# Fitting a Minibinder to a Halobacterial Glycosyltransferase

How does a small protein cover an oily surface bordered by charges of both signs? That was the problem posed by this site on a glycosyltransferase from Halobacteria. Burying nonpolar atoms is generally favorable, but stripping water from a charge is costly unless a partner replaces it.

The target sequence was: MDTRGFAERGDRPWSEREPGFVTIGRLARYKNVLDNVEIIDRVRERGHDVHLHLVGPGYDDEYAREVKRAASERDYVSVEGECSREELVEIVCRHRYGLHGKRHEHFGMAVAELVAGGTVPFVPDNGGQREIVGSDRLTYDTVPEAVERIDRVLSNPDTANDLRRDAAEIEREYGRDRFQREIRAVVADALA

The 83-residue minibinder began as: EEDEYREVREALKEALKKNPDNKKLKQLYKGVRVYLKENYGDDDDDDFDFDDDDDELDDDELLYLGRWVLDGAEDLLDLIRSQ

Predicted structure:
């Protein structure tokens, strides 16, 4: 996790952040990017005026083309493409929420960036990602469950602000140590 | 520093040989390999490729992971040597 860029911009006040979701990563099938689009569709159907930014490279393959097509059909979904590190930090720090779709995330680098940037990220429920976001209210197993989690948080914005502040500061200060401990645990287990 | 990083790569390679089904370990090894290639031009020893299908990480993700593994190289080698 790279905390230096986020340390400079991650304190942006909640009131100054756009009510949008950021997804970080390659537009790949295993990242379930189309699920993220569906989640936002359904959240909007419940009356929430939110939008989605997809930040990452989309190579010339069938899935990436489908994601771009889906985004082009929706004025509330933006494909940002491959961004510089500085651009990524700015996009994350300008928004309130994150949405991550990769299941079985091992190290959670993108999720850690969403947290360090001060967003409230929603992520699939597994041990690595769950620990990074720090609350059961931010994990999901299915698209309908993600929609329910998001709807609940958006309906109680004071809760969202409380959740993000603590997690962001912890990740910026201690995320390196957590990540290093996880790496050492993987190696120690393999040597056992 | 570069010698230490290479020592980490070799230690991870040996651990992976003993645990070829460990996907997390494979990702750590591949991350270090990508990092050393990109930052030091170290492009030998590529004949120990254990199966690219399973890592589900792109080159940017692997580079980032390798950077973080090697950020802790001294502690990681201490762990390995204590075994």
């Amino acid at each position: 996790m790279d905390t230096r860029g986020f340390a400079e911009r991650g304190d942006r006040p909640w009131s100054e952040r756009e009510p949008g979701f950021v997804t970080i990563g390659r537009l790949a099938r295993y990242k379930n990017v189309l699920d993220n689009v569906e989640i936002i569709d359904r959240v909007r159907e419940r009356g929430h005026d939110v939008h989605l930014h997809l930040v990452g490279p989309g190579y010339d393959d069938e899935y990436a083309r489908e994601v771009k097509r889906a985004a082009s059909e929706r004025d509330y979904v933006s494909v940002e493409g491959e961004c510089s590190r500085e651009e990524l930090v700015e996009i994350v720090c300008r928004h309130r929420y994150g949405l991550h779709g990769k299941r079985h995330e091992h190290f959670g680098m993108a999720v850690a960036e969403l947290v360090a940037g001060g967003t409230v990220p929603f992520v699939p429920d597994n041990g690595g990602q769950r620990e990074i976001v720090g609350s059961d209210r931010l994990t999901y197993d299915t698209v309908p469950e993600a929609v329910e989690r998001i709807d609940r948080v958006l309906s109680n914005p004071d809760t969202a602000n409380d959740l993000r502040r603590d997690a962001a500061e912890i990740e910026r200060e201690y995320g390196r140590d957590r990540f290093q401990r996880e790496i050492r645990a993987v190696v120690a287990d393999a040597l056992a | 520093e570069e010698d230490e990083y290479r020592e980490v790569r070799e230690a991870l390679k040996e651990a992976l040989k003993k645990n070829p089904d460990n996907k997390k370990l494979k990702q750590l090894y591949k991350g270090v390999r990508v990092y050393l290639k990109e930052n030091y031009g170290d492009d030998d020893d590529d004949d120990f490729d254990f199966d690219d299908d399973d890592d589900e990480l792109d080159d940017d993700e692997l580079l980032y992971l390798g950077r973080w593994v090697l950020d802790g190289a001294e502690d990681l080698l201490d762990l390995i040597r204590s075994q």

Every structure and binding effect here came from a predictive model, not from measurement. Each mutant was built on, and compared with, the best design so far, called the template.

## Helix 3 and the charged border

The first mutant combined E61Q and L79R in helix 3, and it was predicted to bind worse. The binder's Glu61 had formed a salt bridge with target Lys31, whereas neutral Gln61 rested against target Met109. Leu79 had covered the target's Arg184, Val187 and Ala188, but arginine kept only Arg184, a like charge. Either replacement could have been costly, and neither was kept.

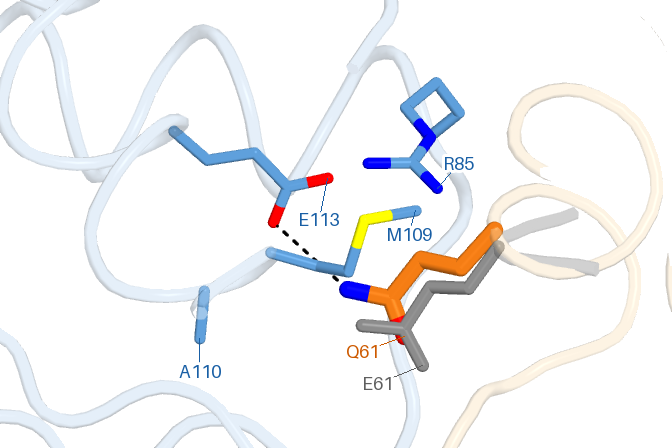
E61Q near target Met109 and Glu113, with the old binder overlaid on the new pose, the old side chain gray, the new orange and target residues blue. The close-ups each come from a single predicted structure, whose polar contacts are dashed; the text counts only contacts that most of the models share.

With D60R, early in the same helix, computed binding went up. Asp60 had sat near the target's negative Glu82. Arginine instead formed a salt bridge with target Glu113 and touched Leu88, although it also approached the target's Arg85. Trading repulsion for an ion pair probably outweighed that positive neighbor, and this mutant became the template.

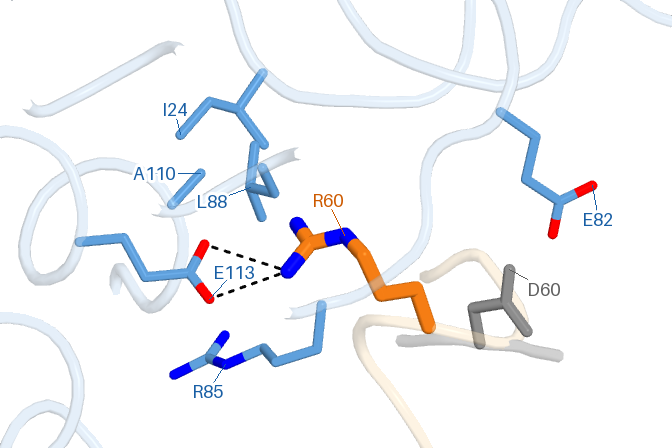
D60R among target Glu82, Arg85, Leu88 and Glu113.

## The loop beside target Ala190

N19L and N22V, between helices 1 and 2, had a strongly negative predicted effect. The binder's Asn19 had hydrogen-bonded to the backbone of target Ala190, which Asn22 only grazed. Leucine's side chain cannot make that bond, a possible cause, but the model could not place this mutant reliably, so its contacts were unknown. Both asparagines stayed.

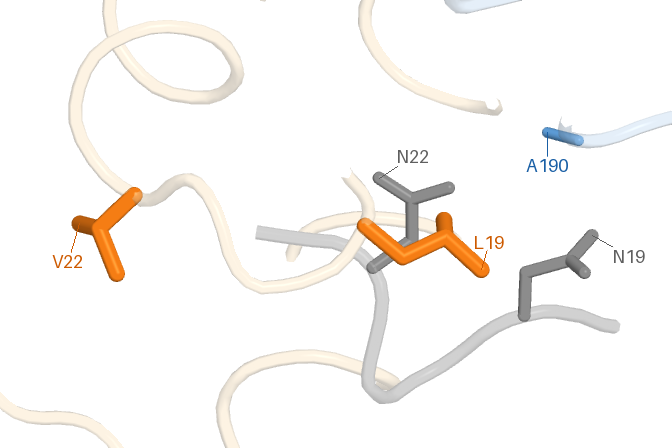
N19L and N22V beside target Ala190, with the mutant overlaid on the template's pose.

## The middle of helix 3 and the acidic loop

D53E with Y64A left computed binding about the same. Loop position 53 had no lasting partner before or after. In helix 3, Tyr64 had lain against target Met1 and Met109, while Ala64 made a main-chain hydrogen bond with Met1. The ring seemed dispensable, but the template was retained.

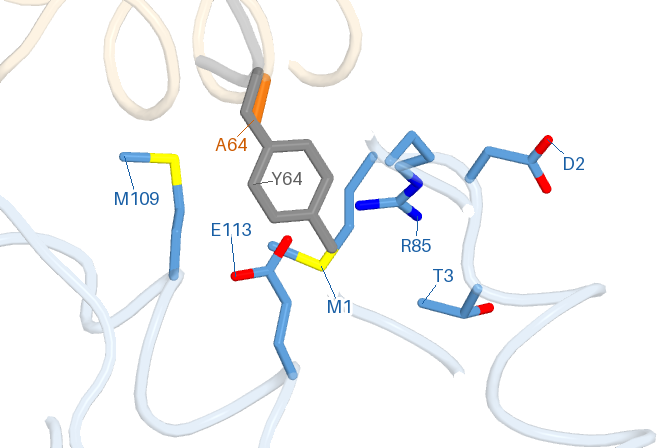
Y64A near target Met1, Met109 and Glu113.

For R67A and W68Y, a turn further along, the predicted effect was neutral. Ala67 still touched target Met1 and removed a positive charge near target Arg4. Tyr68 preserved tryptophan's contacts with the target's Arg176, Phe179 and Gln180, exchanging Asp2 for Met109. A smaller aromatic ring apparently sufficed, though the pair was not adopted.

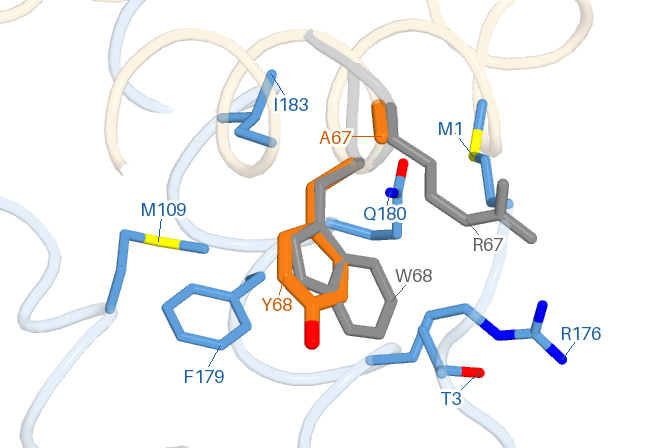
W68Y and R67A with target Met1, Met109, Arg176 and Phe179.

Pairing E56G with R67A gave a mutant predicted to bind about as well as the template, which stayed. In the loop, Gly56 lost glutamate's contacts with target Tyr30 but kept the hydrogen bond to Lys102, plausibly because that bond used the binder's backbone. Ala67 again touched target Met1.

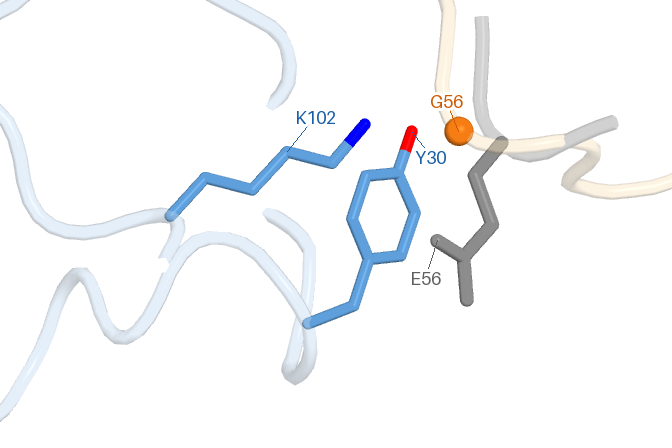
E56G beside target Tyr30 and Lys102.

L25K and D58Y made the design far less likely to bind, by the model, and were dropped. In helix 2, Leu25 had skimmed target Val186 and Ala190, and lysine brought a charged side chain against Ala190. In the loop, Tyr58 lay on the target's Gly25, Arg26 and Pro57 but lacked aspartate's hydrogen bond to the Arg26 backbone. The binder's Asn19 also lost its hold on Ala190. The added charge or the broken bonds may have been responsible.

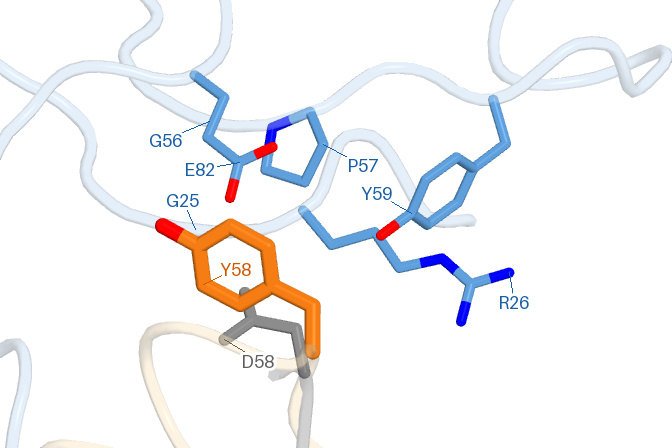
D58Y against target Gly25, Arg26 and Pro57.

Computed binding hardly moved with Y64E and W68Y, so the template stood. Glu64 largely withdrew from the target's Met1 and Met109, while Tyr68 hydrogen-bonded to the Met1 backbone, keeping target Phe179 but leaving Arg176. Gains and losses may have canceled.

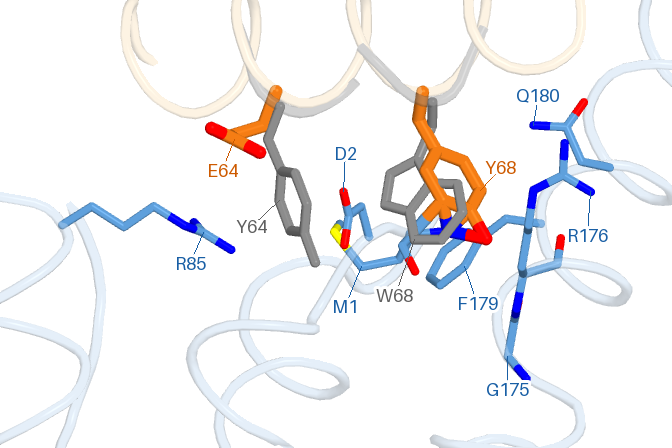
W68Y and Y64E near target Met1, Asp2, Arg85 and Phe179.

## The target's C-terminal helix and the periphery

The mutant carrying A15L and W68Y was predicted to bind better and became the template. In helix 1, Ala15 had scarcely reached target Leu191, whereas the longer leucine settled against both Ala190 and Leu191. Tyr68 gained target Met109 and a hydrogen bond to Met1, losing the one to Gln180. Since W68Y had appeared in two neutral mutants, the added nonpolar contact at 15 was the likelier contributor, although A15L was never tested alone.

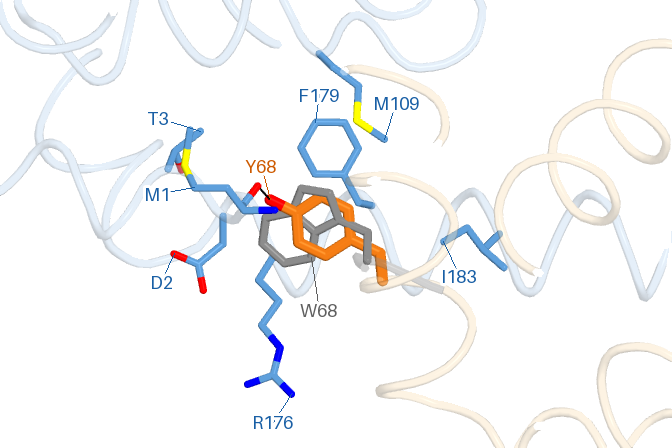
W68Y among target Met1, Met109, Arg176 and Phe179.

D3E and D59E made no appreciable difference to computed binding and were left behind. Both lengthened a side chain without altering its charge. Position 3, in helix 1, remained without a steady partner, and position 59, in helix 3, lost only a faint contact with target Tyr59.

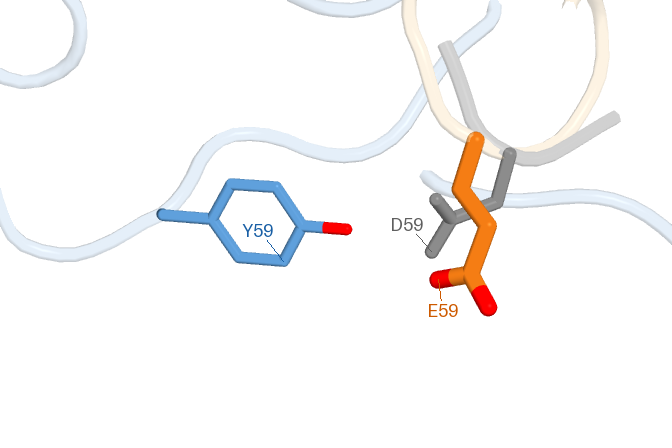
D59E near the target's Tyr59.

L28I, in helix 2, left the design about equally likely to bind, by the model. Isoleucine met the same target residues as leucine, Phe107, Ile183 and Val186, suggesting that this oily patch accepted either branching pattern. Leu28 stayed.

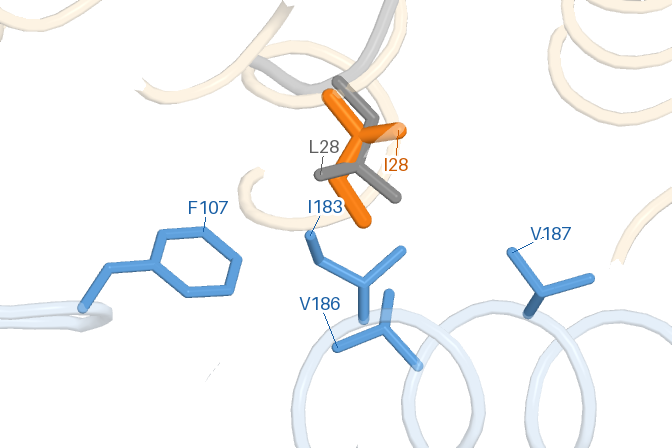
L28I against target Phe107, Ile183 and Val186.

The predicted effect of K23E with Q83H was positive, and both entered the template. In helix 2, Lys23 had lacked a stable partner, while Glu23 brushed target His106. At the binder's tip, histidine lay on target Leu191, as glutamine had. Elsewhere, the binder's Leu15 reached target Val187, and its Glu56 formed a salt bridge with target Lys102. These scattered changes did not single out either replacement.

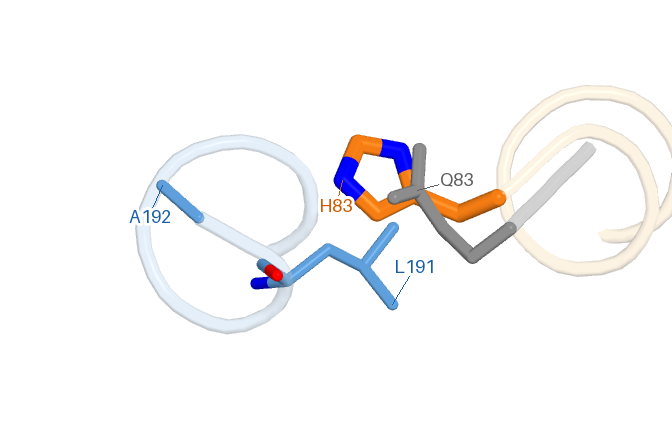
Q83H beside target Leu191 and Ala192.

## Around target Phe107 and Met109

With L65W, in helix 3, computed binding went down sharply. Leucine had nestled against the target's Phe107, Met109 and Ile183. Tryptophan kept these and added Phe179, while contacts shifted elsewhere and the binder's Leu15 lost target Val187. The bulky ring may have disturbed how the helices sat, although the contacts alone did not explain so large a drop. Leu65 remained.

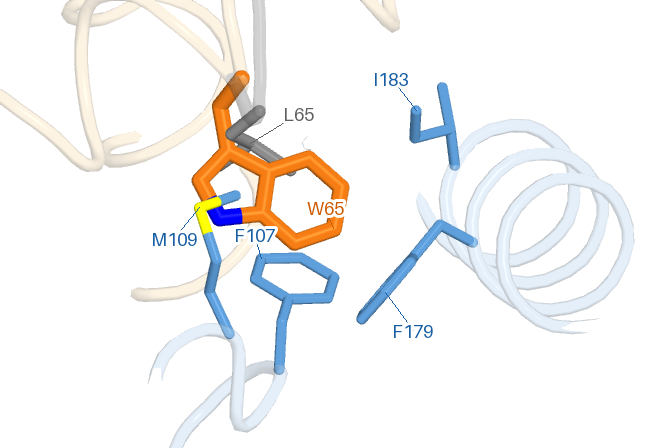
L65W among target Phe107, Met109, Phe179 and Ile183.

D52E and Y64M together were predicted to improve binding, and both were carried forward. Loop position 52 found no regular partner with either acid. Tyr64 had touched target Met1 and Asp2 in this template, whereas Met64 reached Met1, Met109 and Glu113. A flexible nonpolar chain may have fitted between the target's methionines in a way that tyrosine, alanine and glutamate had not, though no mutant isolated it.

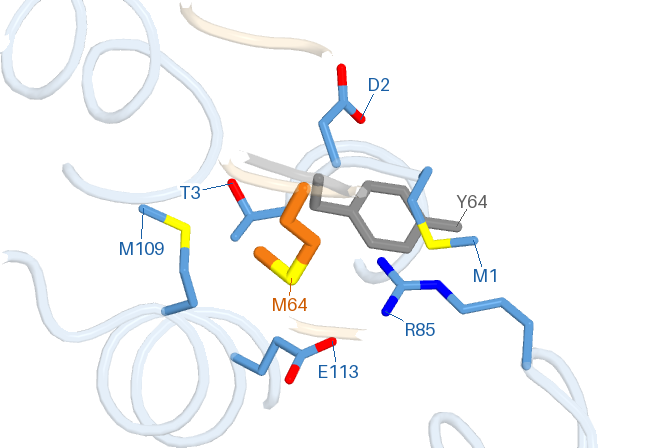
Y64M with target Met1, Met109 and Glu113.

Combining L28I and D53E left computed binding essentially level, and neither was adopted. Ile28 again matched leucine's contacts with target Phe107, Ile183 and Val186, while position 53 stayed unengaged.

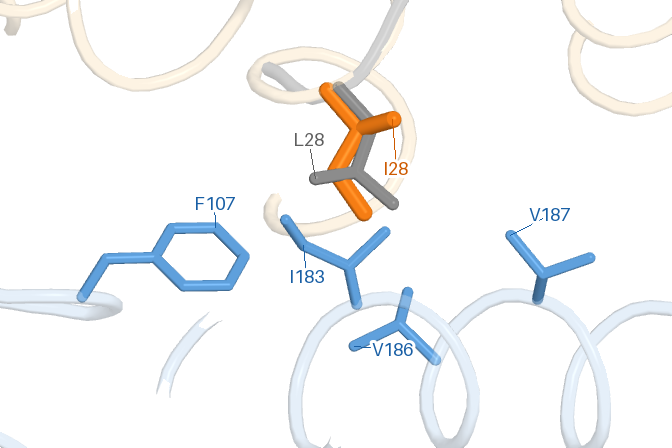
L28I near target Phe107, Ile183, Val186 and Val187.

## The whole interface

The best design carried A15L, K23E, D52E, D60R, Y64M, W68Y and Q83H. It was predicted to bind far better than the start, with a confidently modelled interface.

Its sequence was: EEDEYREVREALKELLKKNPDNEKLKQLYKGVRVYLKENYGDDDDDDFDFDEDDDELDDRELLMLGRYVLDGAEDLLDLIRSH

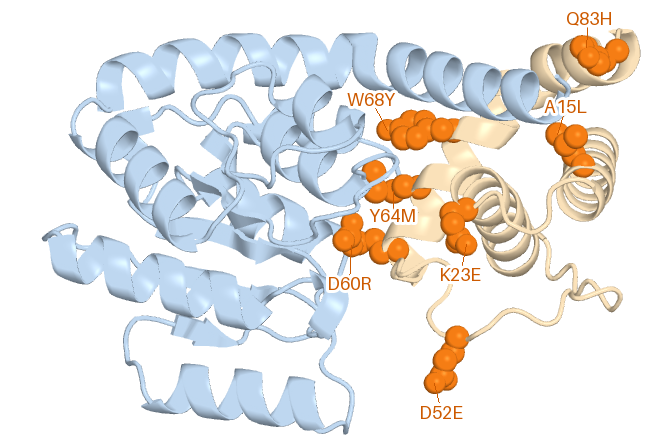
The final complex, with the target pale blue, the binder pale orange and side chains that differ from the start as orange spheres.

The predictions favored medium-sized nonpolar side chains over the target's Phe107, Met109 and C-terminal helix: leucine at binder positions 15, 65 and 79, and leucine or isoleucine at 28. The binder's Val69, Leu76 and Ile80 completed that surface but were never varied. The favored combinations also placed methionine at 64 and an aromatic ring at 68, against target Phe179.

At the border, the model preferred arginine at binder position 60, facing target Glu113, and designs that preserved the polar contacts of the binder's Asn19, Asp58 and Glu61. It disfavored tryptophan at 65 and, on the evidence of paired replacements only, positive charges at 25 or 79 and the loss of hydrogen bonds from 19 or 58 to the target's backbone.